# Redesigning a minibinder against Streptococcus suis SSU05_1549

The target was the UPF0298 protein SSU05_1549 from Streptococcus suis. Its binding site lay across a face of β-strands and the neighbouring loops.

Target sequence: MFEKKNRTCLTVYLHYNRDARKLSQYGDIVYHSKRLQYVLVYMDQELVKATILKLKKERFVKKVVPSYIKELDQNFVGNLWRDEEPSVVG

Starting binder, a helical design of 72 residues: SFEERMFKLLDEAEKLVDEIEKIKDEDEKFKKLRNLNIKVHEYKAKAKDYESEKLIKKIDKIIKRMDKVLDN

Co-folded model of the target and the binder:
Amino acid sequence: MFEKKNRTCLTVYLHYNRDARKLSQYGDIVYHSKRLQYVLVYMDQELVKATILKLKKERFVKKVVPSYIKELDQNFVGNLWRDEEPSVVG
Amino acid sequence: SFEERMFKLLDEAEKLVDEIEKIKDEDEKFKKLRNLNIKVHEYKAKAKDYESEKLIKKIDKIIKRMDKVLDN
């Protein structure tokens, strides 16, 4: 049983918090920030690309952002601040 | 190791909360705090998969600090 590795989050921004329940079909909802109107959906890494494409077509979804947690953690010194600033360039 | 890297990341996250609290531009402050909040909750998901109570406790302290800043 090694399924615990190679999982990642998608950050899904919502127009309305009430639509958060619609995201449970895509993965595990590990956090919902009502104040900031986003949901973290946790899933197998191999499902990420397909899920992003599906969510971008959903009207209830405002924006979807992938996570960099594993790759960026190795070069993390300073990246935490930069990832917050602009685009995802890093 | 995973735990050592995570503890280092959490120390940096705590320092970033301190820095963010000092930001004068409210739009910049809110944007940076939101992004940090997202990453810290991702860390919590990973810590739960790893089943590390030490990591979860430290993460929860950071979450409480961020929630306090967001309250303003």
């Amino acid at each position: 049983m090694f399924e615990k590795k190679n999982r990642t989050c998608l950050t899904v921004y919502l127009h309305y918090n009430r639509d958060a329940r619609k995201l449970s079909q895509y993965g595990d909802i590990v956090y919902h920030s009502k104040r900031l109107q986003y949901v973290l959906v946790y899933m197998d890494q191999e499902l990420v690309k397909a899920t992003i494409l599906k969510l971008k077509k959903e009207r209830f979804v405002k924006k979807v952002v992938p996570s960099y947690i594993k790759e960026l953690d190795q070069n993390f010194v300073g990246n935490l601040w930069r990832d917050e600033e602009p685009s995802v360039v890093g | 190791s995973f735990e050592e890297r995570m503890f280092k990341l959490l120390d940096e996250a705590e320092k970033l909360v301190d820095e963010i609290e000092k930001i004068k531009d409210e739009d910049e402050k809110f944007k940076k705090l939101r992004n940090l909040n997202i990453k810290v909750h991702e860390y919590k998901a990973k810590a739960k998969d790893y089943e590390s109570e030490k990591l979860i406790k430290k993460i929860d302290k950071i979450i409480k600090r961020m929630d306090k800043v967001l309250d303003n």

At the outset, the binder's second helix lay against target strand residues C9, T11, Y31, Y38, L40 and Y42. Its first helix met target F76, L80 and W81, and its third reached target loop residues R35 and L36.

All structures and outcomes here were inferred from computational predictions, not measured. Each variant was compared with the parent sequence, meaning the best design up to that point. Edit positions always refer to the binder.

## 1. Positions 39, 41 and 42

With K to M at position 39, H to R at position 41 and E to Q at position 42, the complex was predicted to form about as readily as before. Binder M39 kept target L80 and added Y68 and F76, while binder R41 stayed against target Y31. Binder Q42 gained a hydrogen bond to target T11, but binder N37 lost its own to target Y38. Gains and losses may have cancelled, and the parent sequence stood.

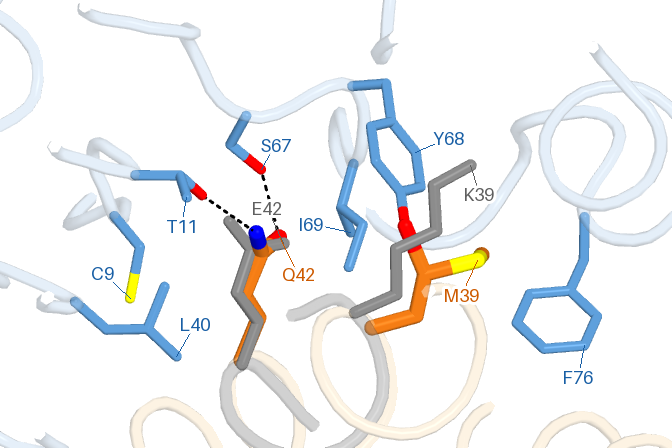
E to Q at position 42 and K to M at position 39, with old side chains gray, new ones orange, and target residues, including T11, S67 and Y68, blue. The close-ups each come from a single predicted structure, whose polar contacts are dashed; the text goes by what most predictions agree on, which may be fewer bonds.

## 2. Positions 42 and 46

The variant with E to I at position 42 and K to D at position 46 was predicted to be less able to bind. Binder E42 had hydrogen-bonded to target S67, and binder K46 to the backbone of target R7. Isoleucine has no polar group and aspartate reverses lysine's charge, so both bonds may have been lost, although no reliable pose emerged to show it. Neither edit was kept.

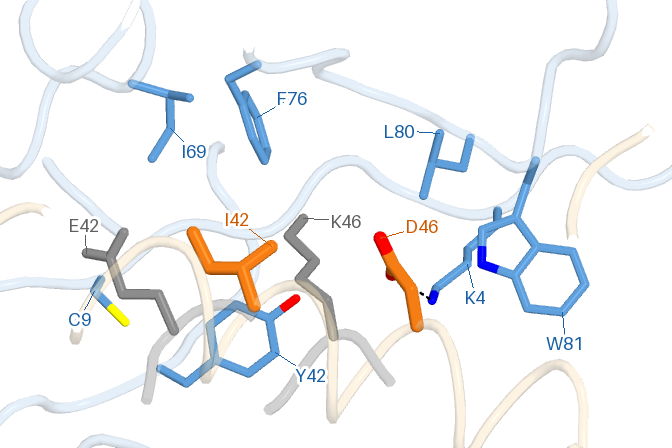
E to I at position 42 and K to D at position 46, shown with target C9, Y42 and I69.

## 3. Position 9

For this binder, L to H at position 9 was modelled as roughly binding-neutral. The first-helix leucine had rested on target D73 and F76, whereas histidine met target L80 in a shifted pose. The first helix gained contacts around target L80 and W81 as the second lost some with target L36 and Y38, apparently an even trade. Leucine stayed.

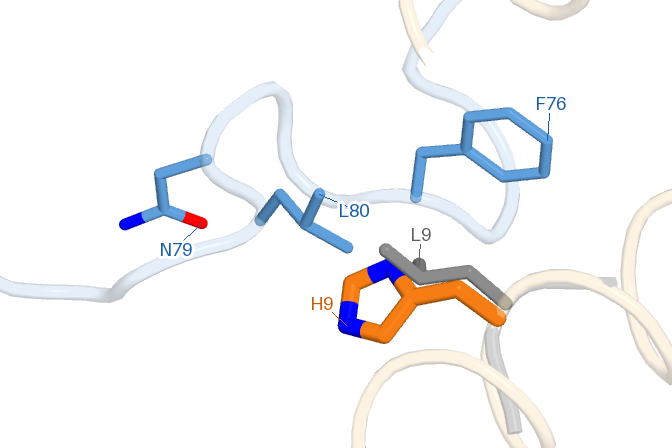
L to H at position 9 near target F76, N79 and L80, with the old binder laid onto the new pose.

## 4. Positions 30, 31 and 38

Changing F to W at position 30, K to N at position 31 and I to Y at position 38 decreased the binder's predicted affinity. Binder F30 had touched target L36, and binder I38 had sat on target T11 and Y38. Binder K31 had no lasting partner. The variant could not be placed with confidence, so crowding by the larger rings was only a possible cause. The edits were discarded.

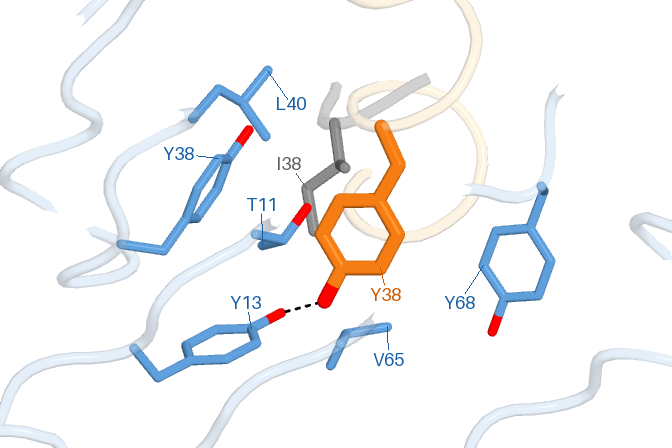
I to Y at position 38, shown with target T11, Y13, Y38 and L40.

## 5. Positions 41 and 49

H to L at position 41 with D to W at position 49 yielded a binder expected to grip far less firmly than the parent sequence. Binder H41 had leaned on target Y31, and binder D49 had hydrogen-bonded to target Y42. Replacing a small hydrogen-bond acceptor with a bulky ring may have hurt, but no dependable pose was available to explain the loss. The parent sequence remained.

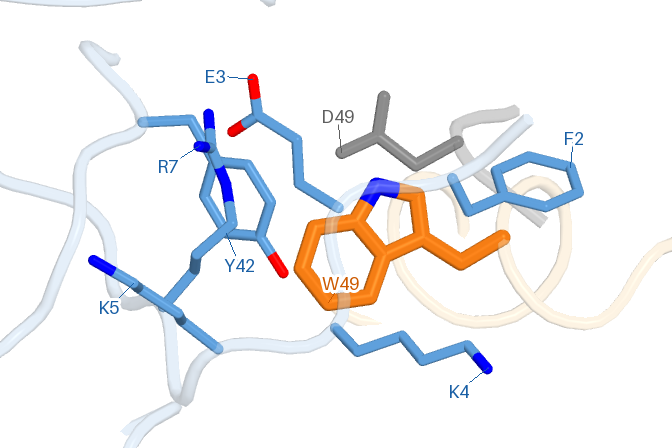
D to W at position 49, shown with target E3, R7 and Y42.

## 6. Positions 5, 38 and 42

When the binder underwent R to Y at position 5, I to P at position 38 and E to Q at position 42, its complex was predicted to form far more readily. Binder R5 had grazed target D73, while the tyrosine found no steady partner. Binder P38 sat on target T11 and Y38, as isoleucine had. Binder Q42, whose amide can both donate and accept, hydrogen-bonded to target T11 as well as S67. The pose shifted, and the backbone of binder R34 gained a hydrogen bond to target Y13.

Proline often disturbs helices, but its compact ring may have allowed a closer fit to the strands. No single edit could take the credit, and all three entered the parent sequence.

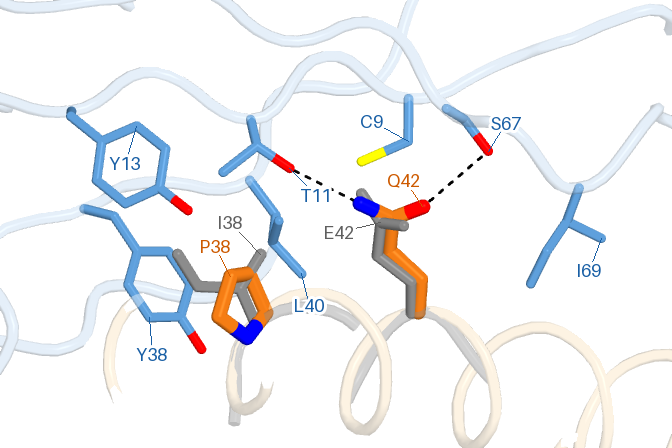
E to Q at position 42 and I to P at position 38 near target T11, Y38 and S67, with the old binder laid onto the new pose.

## 7. Position 5

The variant reverting Y to R at position 5 was computed to be better able to bind. Arginine only brushed target Q74, but a salt bridge appeared between binder K46 and target D73, suggesting an indirect benefit. The previous gain therefore seemed to belong to position 38, position 42 or both. Arginine was carried forward.

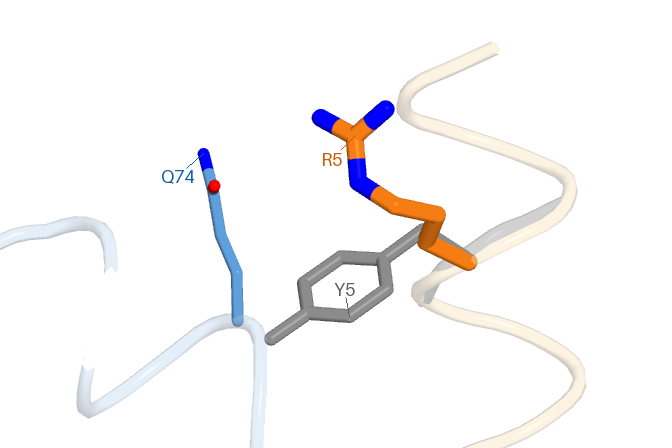
Y to R at position 5 near target Q74, with the old binder laid onto the new pose.

## 8. Position 39

For this binder, K to M at position 39 was predicted to make little difference to binding. Methionine settled against target Y68, replacing lysine's faint contact with target L80. Meanwhile binder Q42 lost its hydrogen bond to target T11 and its contact with target L40, perhaps offsetting that gain. Lysine stayed.

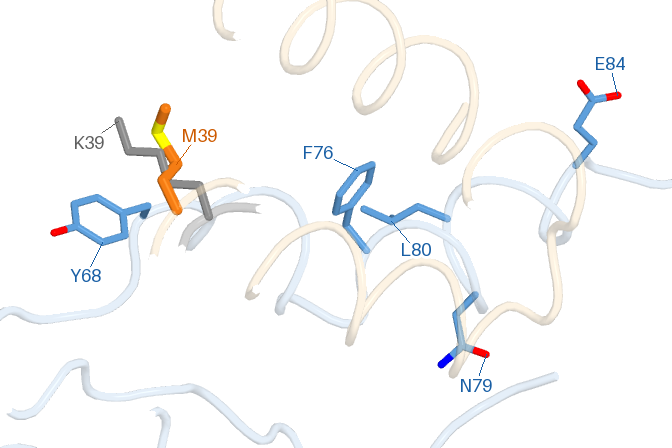
K to M at position 39, shown with target Y68, F76 and L80.

## 9. Positions 5 and 41

Within the binder, R to Y at position 5 with H to R at position 41 probably decreased predicted affinity. Binder Y5 met target L72 and hydrogen-bonded to the backbone of target E71, and binder R41 preserved histidine's contacts with target Y31. However, the shifted pose lacked the salt bridge to target D73 and the hydrogen bond from binder R34 to the backbone of target L36. These losses may have outweighed the gains, and the edits were dropped.

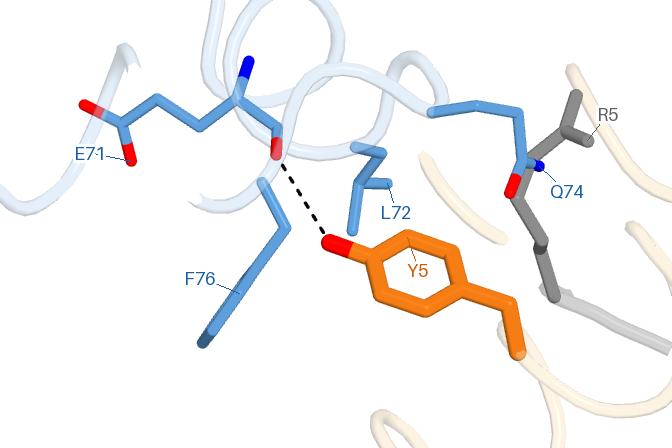
R to Y at position 5, shown with target E71, L72 and Q74.

## 10. Positions 5, 34 and 58

R to Y at position 5, R to Q at position 34 and K to R at position 58 yielded a binder modelled as gripping more firmly. Binder R34 had lain near the similarly charged target K62. Neutral glutamine removed that pairing while keeping the contacts with target Y13 and L36. Binder Y5 rested on target L72, and position 58 had no stable target contact before or after. Relief of repulsion was a plausible cause, though not an isolated one. All three edits were kept.

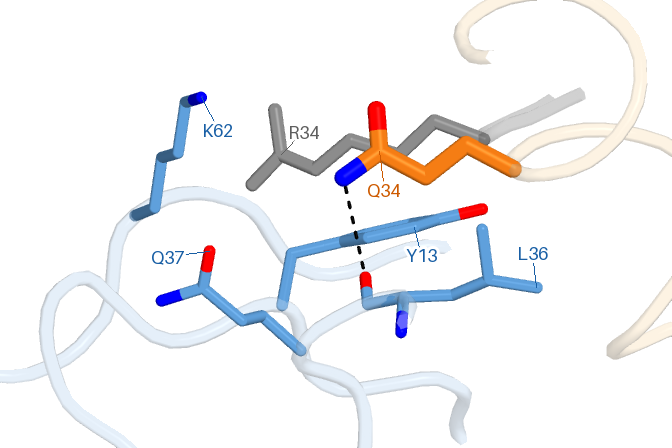
R to Q at position 34, shown with target Y13, L36 and K62.

## 11. Positions 41 and 67

With H to R at position 41 and D to N at position 67, the complex was expected to form far less readily. Binder H41 had hydrogen-bonded to target Y31, and binder D67 had just reached target R35. Removing an acid and adding a base may have been unfavorable near that positive loop residue, but the pose was too uncertain to tell. The parent sequence was unchanged.

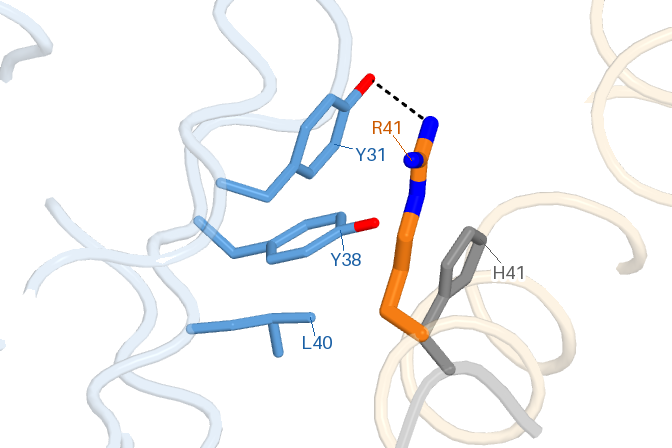
H to R at position 41, shown with target Y31, Y38 and L40.

## 12. Positions 39 and 58

The variant with K to Y at position 39 and R to K at position 58 was predicted to be much less able to bind. Binder K39 had lain on target Y68, whereas tyrosine met target I69, F76 and L80. The pose moved, and binder Q34 lost its hydrogen bonds to target Y13 and L36. Position 58 still lacked a steady partner, making the new ring the likelier cause. Neither edit was retained.

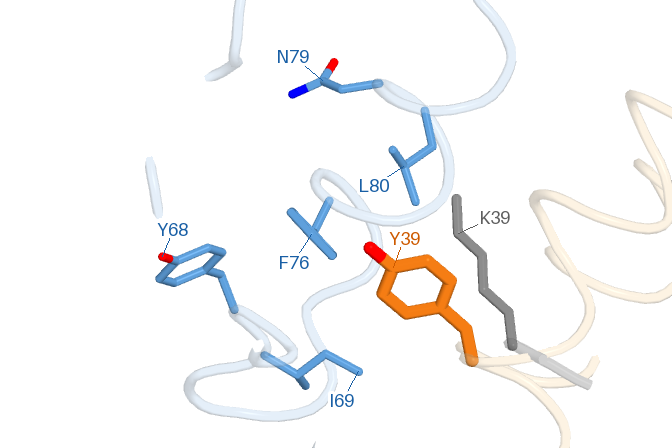
K to Y at position 39, shown with target Y68, I69, F76 and L80.

## 13. Positions 34, 38 and 70

For this binder, Q to M at position 34, P to W at position 38 and L to W at position 70 greatly hindered predicted binding. Binder W38 hydrogen-bonded to target T11 and spread across target Y38, L40, S67 and I69. Yet in the shifted pose, binder M34 lacked glutamine's hydrogen bonds, binder N37 lost its bond to target Y38, and binder W70 no longer touched target L36. Added bulk may have displaced these anchors. The edits were discarded.

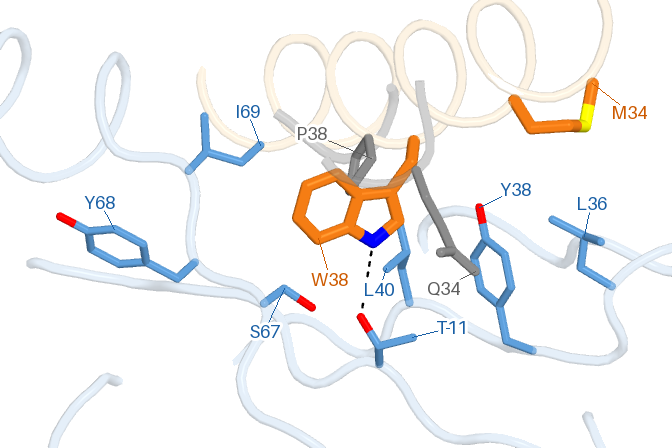
P to W at position 38 and Q to M at position 34, shown with target T11, L36, Y38 and L40.

## 14. Positions 41 and 49

Changing H to M at position 41 and D to I at position 49 increased the binder's computed affinity. Binder M41 stayed against target Y31 without histidine's hydrogen bond. Binder D49 had by now no steady partner, whereas isoleucine reached target F76 as the pose shifted. Both edits set nonpolar side chains against aromatic rings, which may explain the gain, and both were kept.

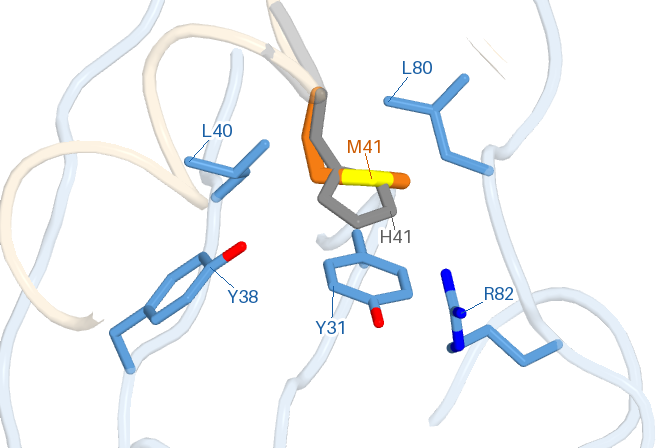
H to M at position 41 near target Y31, Y38 and L40, with the old binder laid onto the new pose.

## What the target wanted from a binder

Variant 14 was the best design overall, with a confidently modelled interface and far better predicted binding than the start. Its new residues were Y5, Q34, P38, M41, Q42, I49 and R58.

Final sequence: SFEEYMFKLLDEAEKLVDEIEKIKDEDEKFKKLQNLNPKVMQYKAKAKIYESEKLIKRIDKIIKRMDKVLDN

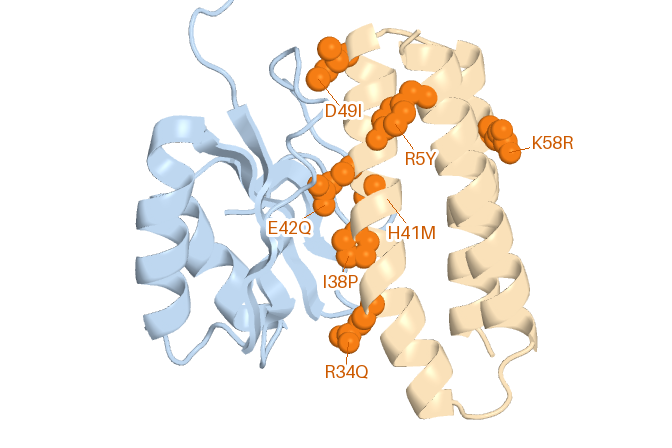
The final complex, with the target pale blue, the binder pale orange and side chains that differ from the start as orange spheres.

The predictions favored an interface carried by the binder's second helix. Neutral amides supplied hydrogen bonds, from Q34 to the backbone of target L36, N37 to target Y38, and Q42 to target T11, while Q34's own backbone bonded to target Y13. Compact P38 fitted against target T11 and Y38, and nonpolar F30, M41 and I49 covered target L36, Y31 and F76 respectively. From the third helix, L70 held target R35 and L36, and acidic D71 formed a salt bridge with target R35.

The predictions disfavored variants with large aromatics at binder positions 38, 39, 49 or 70, or with isoleucine at 42 alongside aspartate at 46. No variant with arginine at 41 improved. These warnings came from combined edits, so each remained tentative. Overall, the predictions favored preserving the hydrogen bonds around target T11, Y13, L36 and Y38 over gaining contacts elsewhere at their expense.